A methionine on a strand of the target, a putative glycine cleavage system H protein from Aerococcaceae, sat against both the framework and CDR2 of the starting nanobody. Every structure and binding effect described here was computed, not measured.

Target sequence: MEKRIKNKLWITKESEQYTIGMSKELQDEIGEIGFAELAPVGKISAGSRLADLEASKMVVEIACPLSGSIVARNEETLDHPECLNEDESHKNWLVKLTAVDNQEFEACSPYEDSEKKDDNV

Starting nanobody: QVKLQESGGGLVQPGESLTLSCAVSVRIDHSSDLGWYRQAPGKQREMVASIIDDYILMYLDSVKGRFTVSRDNTKNTVKLQMNSLKPEDTAIYYCNAIINRRGRKYDYWGQGTQVTVSS

Predicted complex (target, then binder):
Amino acid sequence: MEKRIKNKLWITKESEQYTIGMSKELQDEIGEIGFAELAPVGKISAGSRLADLEASKMVVEIACPLSGSIVARNEETLDHPECLNEDESHKNWLVKLTAVDNQEFEACSPYEDSEKKDDNV
Amino acid sequence: QVKLQESGGGLVQPGESLTLSCAVSVRIDHSSDLGWYRQAPGKQREMVASIIDDYILMYLDSVKGRFTVSRDNTKNTVKLQMNSLKPEDTAIYYCNAIINRRGRKYDYWGQGTQVTVSS
Repeated sequence: MEKRIKNKLWITKESEQYTIGMSKELQDEIGEIGFAELAPVGKISAGSRLADLEASKMVVEIACPLSGSIVARNEETLDHPECLNEDESHKNWLVKLTAVDNQEFEACSPYEDSEKKDDNV
Repeated sequence: QVKLQESGGGLVQPGESLTLSCAVSVRIDHSSDLGWYRQAPGKQREMVASIIDDYILMYLDSVKGRFTVSRDNTKNTVKLQMNSLKPEDTAIYYCNAIINRRGRKYDYWGQGTQVTVSS
């Protein structure tokens, strides 16, 4: 599965559904997350606020990297926002979108997350 | 010689507002990281508000909801709107820019502007 990155968020595509989540770089910058509020299900424009996160001593407002329609949100963040600090994509995802212009996805940069570590040699 | 020039500091009463402005002497674009830091006497400098890659806004928890950072790339300015000011907001406020030049990132700071909220 090919991952891309935009706005320090990883993005994957499966059929017509796009999943957006926390990159390692963003996790390292903001620290331990204690609260998350995600944009509501429905239409969202690129640049609109996707998530509000509260970490250690700071709060973070993250803009959505793609235009589309949010059809699912990581609801486990309500009780367990620390899942957004995990390495695994199935834990650190934020939303799933449909109705995305695939050209916007293909214009994003390639991304390799911590689940695919380089060899130490 | 990139220069960052802050303005808008001063003395105010608790609950009042101030707007800080920072003029950047070179073009800023969406790849620039821009922000405001503050330092009170005897304390370490701390990030107050930052705009990262034009898509991520970060705020110190104690100022969220009261402070708003914004940028105007056409005027090469960064602003900090400070509402509901408290005595603990008293500090020297510094503008910061991380600008991508010739494929490298360079870190620039203003000289600071004093904000004093009377107790």

Numbering is sequential along each chain, and residues belong to the binder unless marked as the target's. That methionine, target M58, touched binder M47 and M58. Alongside it, binder Y55, L57, Y59 and D61 made backbone hydrogen bonds with target A63, E61, V59 and K57, respectively. Each round mutated the best design so far, the baseline.

Round 1 combined I56Q, M58L and Y59I. I56 had grazed target N7, K8, L26, V60 and E61, M58 had rested on target M58 and V60, and Y59 had bonded to target V59. Per the model, the trio probably impaired recognition severely. No reliable pose emerged, and no single mutation could be blamed.

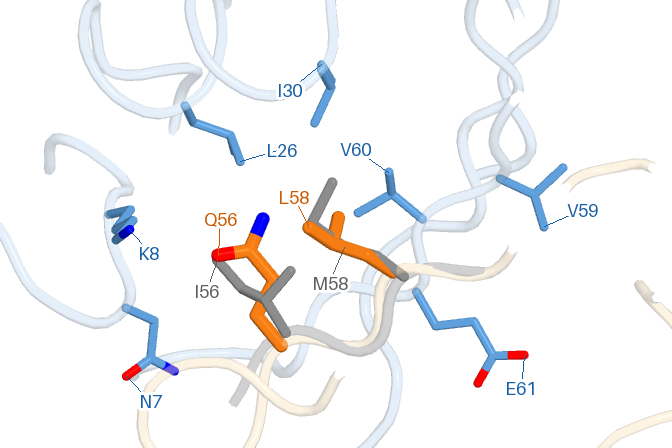
I56Q and M58L near target N7, K8 and V60, with old side chains gray, new ones orange and target residues blue. The close-ups each come from a single predicted structure, whose polar contacts are dashed; the discussion ignores those that don't recur across predictions.

Round 2 tried I52T, Y55R, L57F and Y59L. I52 had brushed target K8 and E29, Y55 had leaned on target N7 and A63, and L57 and Y59 had paired with the target strand. The predicted binding outlook was strongly negative. Changing so much of that pairing segment may have unsettled it.

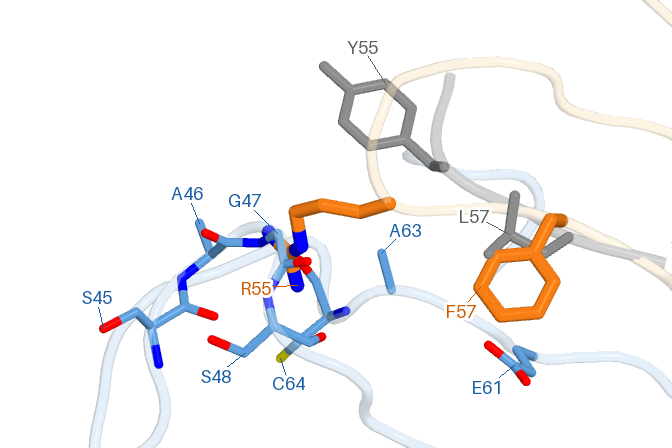
Y55R and L57F beside target E61 and A63.

Round 3 brought D53E, Y55W, I56V and L57V. D53 and I56 had skimmed target K8, while Y55 and L57 had lain against target A63 and E61. The modelled hold came out far looser than the baseline's. These were chemically conservative swaps, so shape may have mattered.

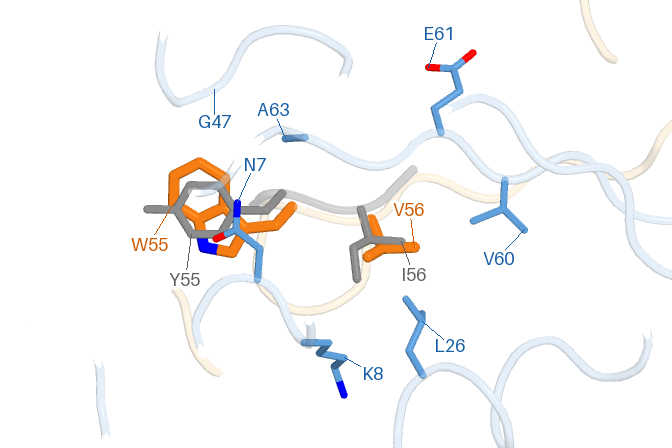
Y55W and I56V near target N7, K8 and A63.

Round 4 put Y55F, I56L and L57S into the stretch facing target N7, E61 and A63. Recognition probably suffered, according to the model. Serine may have given up leucine's packing on target E61, but there was no dependable structure to check.

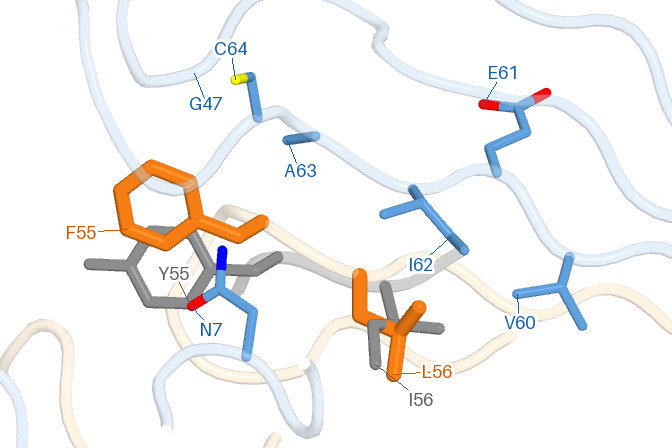
Y55F and I56L with target N7, E61 and A63.

Round 5 tested Y59R alone, where the backbone had bonded to target V59. The computed outlook for binding was likely negative. Arginine offers the same backbone groups, so the side chain presumably mattered too, perhaps through its charge.

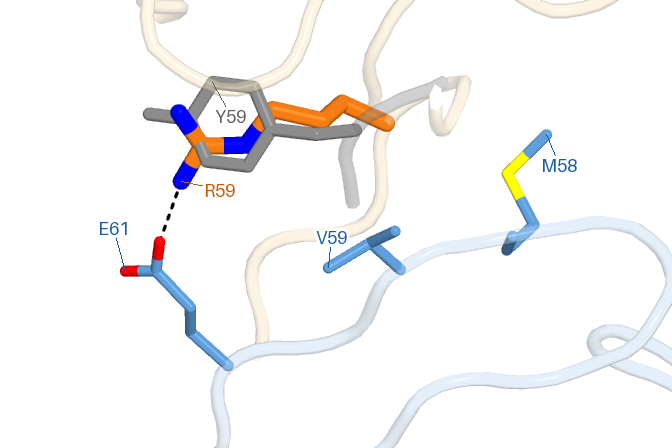
Y59R beside target M58, V59 and E61.

Round 6 made H30T, L57I and R101V. Only L57 had held a steady contact, with target E61. The set left the predicted grip looser, and with the pose uncertain, contacts offered no explanation.

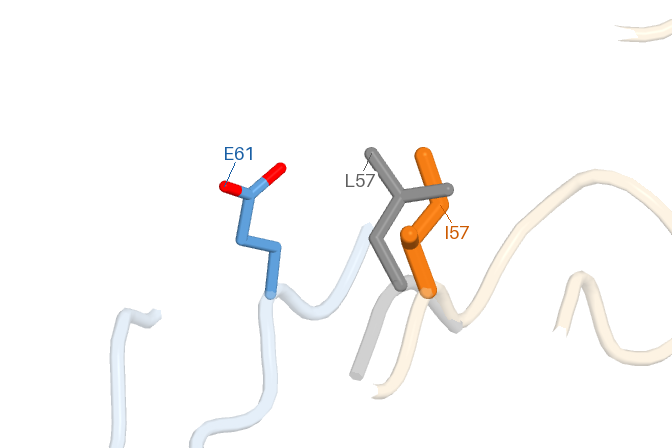
L57I next to target E61.

Round 7 was Y55Q, replacing the ring that had rested on target N7 and A63. Per the model, it probably did major harm to recognition. A flexible, polar glutamine may have taken up room without replacing the ring's packing.

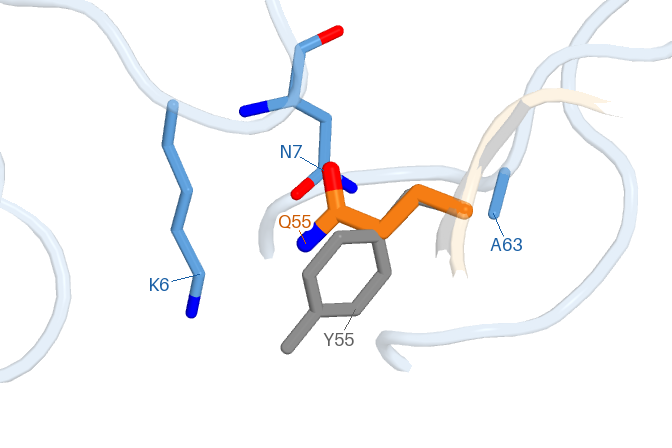
Y55Q near target K6, N7 and A63.

Round 8 combined I52D, I56K and Y59W. Both isoleucines had lightly touched target K8, and Y59 had paired with target V59. Predicted binding prospects fell sharply. A lysine at 56 might have been repelled by target K8, though that mutation was not isolated.

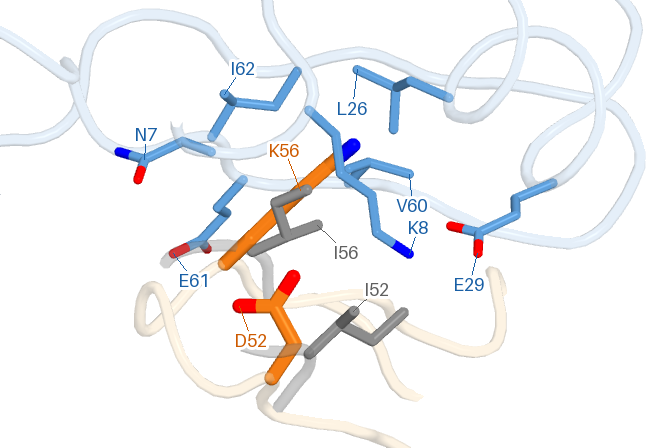
I56K and I52D near target K8, L26 and E29.

Round 9 tried Y55V at the contact with target N7 and A63. The computed hold was much looser. Valine branches right beside the backbone, which could have hindered the hydrogen bond to target A63.

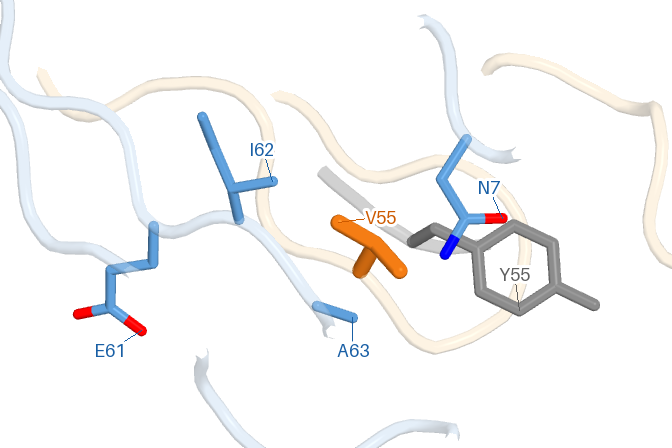
Y55V beside target N7, I62 and A63.

Round 10 joined Y55F and I56L, both by target N7, with Y59E, opposite target V59. The model suggested badly impaired recognition. Glutamate might have been unwelcome near target E61, but no trustworthy pose supported that guess.

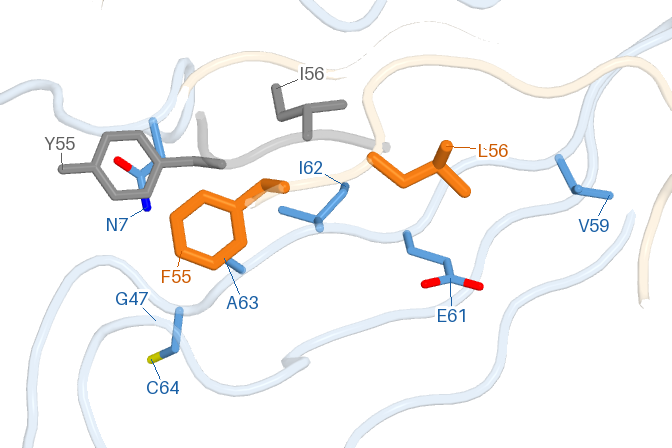
Y55F and I56L near target N7, I62 and A63.

Round 11 made I52M, D53G and Y59N, altering glancing contacts with target K8 and the partner of target V59. The modelled binding outlook was very poor. Asparagine favors strands less than tyrosine does, which may have contributed.

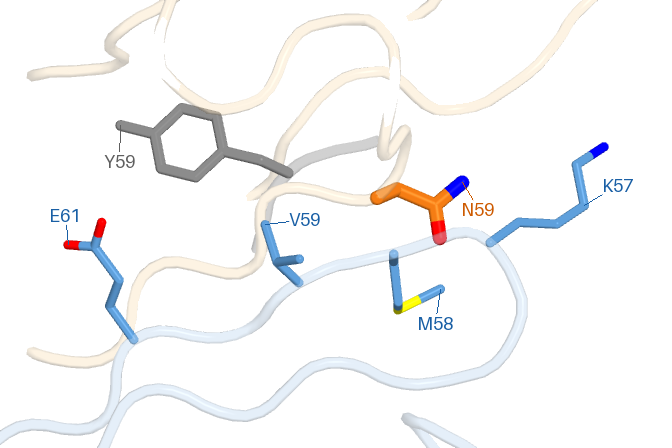
Y59N with target K57, M58, V59 and E61.

Round 12 tested M58R, where the binder's methionine had nestled against target M58 and V60. It left the expected hold far looser, so the starting design remained the baseline. The likely cost was forcing a charge onto a hydrophobic patch.

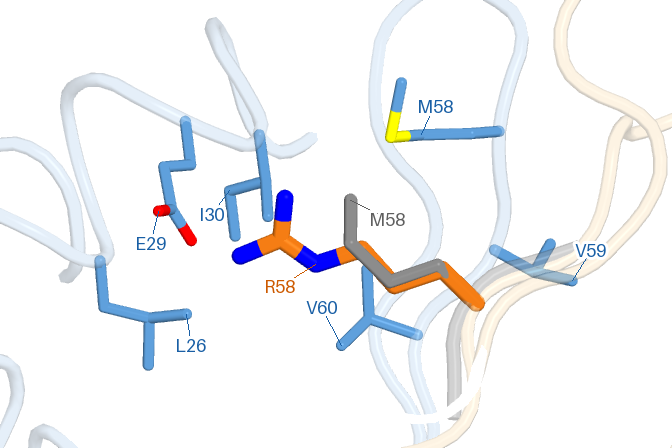
Binder M58R near target I30, M58 and V60.

Round 13 was Y55G, removing the side chain that had lain on target N7 and A63. Per the model, it probably enhanced recognition greatly, and it became the baseline. G55 kept the backbone bond to target A63. Elsewhere, D53 settled against target K8, and D33 formed a salt bridge with that lysine while approaching the like-charged target E29. Unlike glutamine or valine, glycine may have freed enough room for the loop to reseat, outweighing the lost ring.

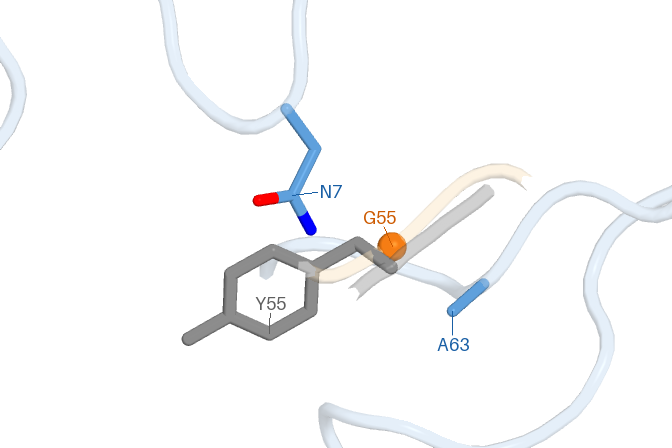
Y55G beside target N7 and A63.

Round 14 tried I52F, G55I and L57I. I52 had pressed on target K8, while G55 and L57 had bonded to target A63 and E61. The predicted outlook for binding was strongly negative, and the set was dropped. No clear pose formed; isoleucine at 55 may have shared valine's branching problem.

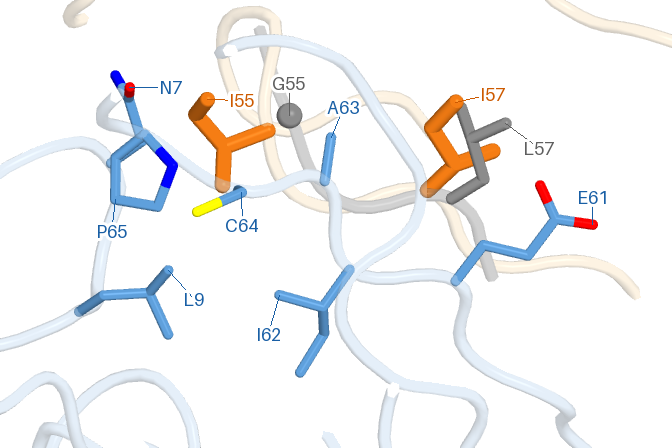
G55I and L57I near target N7, E61 and A63.

Round 15 combined I52V, M58I, Y59M and G103E. I52 had touched target K8, M58 had covered target I30, M58 and V60, Y59 had bonded to target V59, and G103 had lacked a steady partner. The modelled hold was tighter, and all four were carried forward. V52, I58 and M59 kept those contacts, E103 found no lasting one, and L60 gained packing on target M58. A snugger hydrophobic fit was plausible, though no mutation could be credited alone.

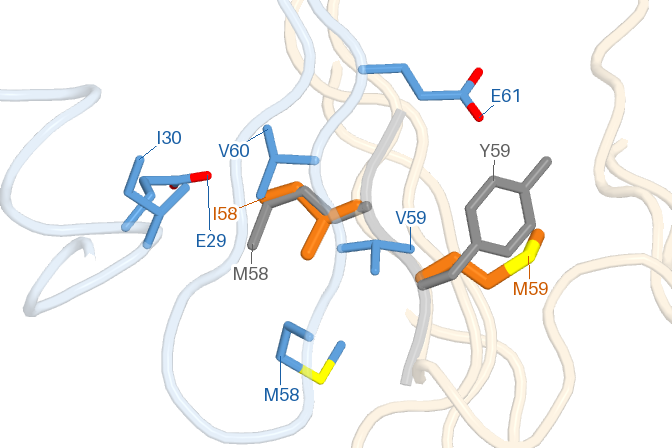
Binder M58I and Y59M with target I30, M58, V59 and V60.

Round 16 made G55A, L57I and R101I. G55 had bonded to target A63, L57 had both bonded to and rested on target E61, and R101 had made no steady contact. By the model's account, recognition probably improved, and all three joined the baseline. Both backbone bonds survived, and A55 added packing on target N7, while I57 no longer packed on target E61 and I101 had no regular partner. The salt bridge to target K8 passed from D33 to D53, which left target N7, and I56 traded target L26 for target K8. Alanine may have been small enough to add contact without crowding. L57I had also appeared in two losing sets, a reminder that a group's result says little about each member.

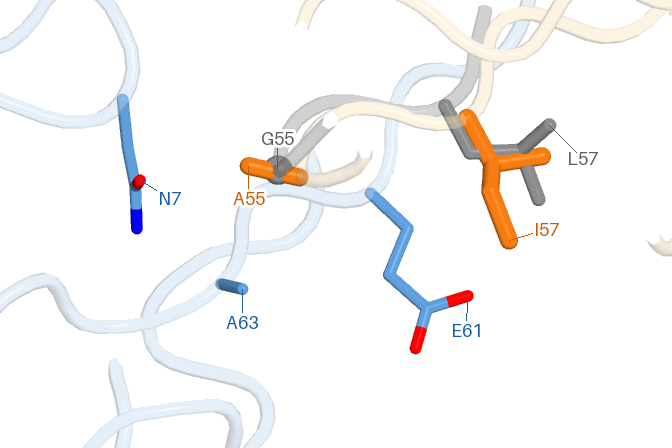
G55A and L57I beside target N7, E61 and A63.

Round 17 brought V52E, A55Y, I58Y and M59F. V52 had touched target K8, A55 target N7 and A63, I58 target M58 and V60, and M59 target V59. Computed binding prospects dropped steeply, and the baseline stood. The pose was unresolved, but the added rings may have crowded the paired strands.

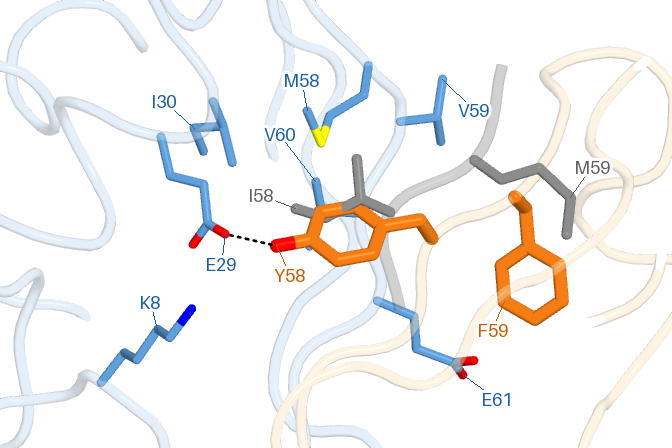
I58Y and M59F near target I30, M58, V59 and V60.

Round 18 tried V52L, I56V, I58E and M59N. V52 and I56 had lain against target K8, I56 also against target I62, and I58 and M59 along target M58 to V60. The predicted hold was far looser. As with arginine earlier, a charge at 58 probably suited the hydrophobic patch poorly, although here it was not tested alone.

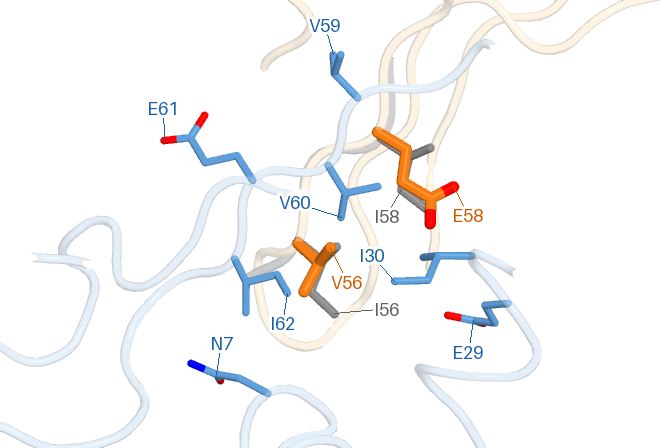
I56V and I58E near target I30, V60 and I62.

The best design came from round 16 and was predicted to bind far better than the start. It carried I52V, Y55A, L57I, M58I, Y59M, R101I and G103E.

Final nanobody: QVKLQESGGGLVQPGESLTLSCAVSVRIDHSSDLGWYRQAPGKQREMVASIVDDAIIIMLDSVKGRFTVSRDNTKNTVKLQMNSLKPEDTAIYYCNAIINIRERKYDYWGQGTQVTVSS

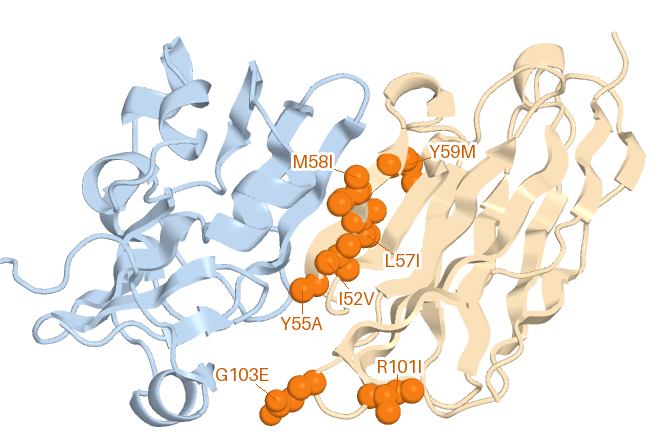
The final complex, with the target pale blue, the binder pale orange and side chains that differ from the start as orange spheres.

The predictions favored a binder that paired its backbone at 55, 57, 59 and 61 with target A63, E61, V59 and K57. Position 55 did best with glycine or alanine, Y55G being the only gain traced to a single mutation. Leucine or isoleucine served at 57, and tyrosine or methionine at 59. The patch at target M58 and V60 suited hydrophobic side chains, supplied by I58 with M47 and L60 alongside. Target K8 was met by aliphatic residues at 52 and 56 and an aspartate at 53, while K105 formed a salt bridge with target E25 despite lying near that lysine.

The predictions argued most directly against glutamine or valine at 55 and arginine at 58 or 59. More tentatively, since these came only in groups, they disfavored charges at 52 or 56, glutamate at 58, and several added aromatic rings along the pairing strand.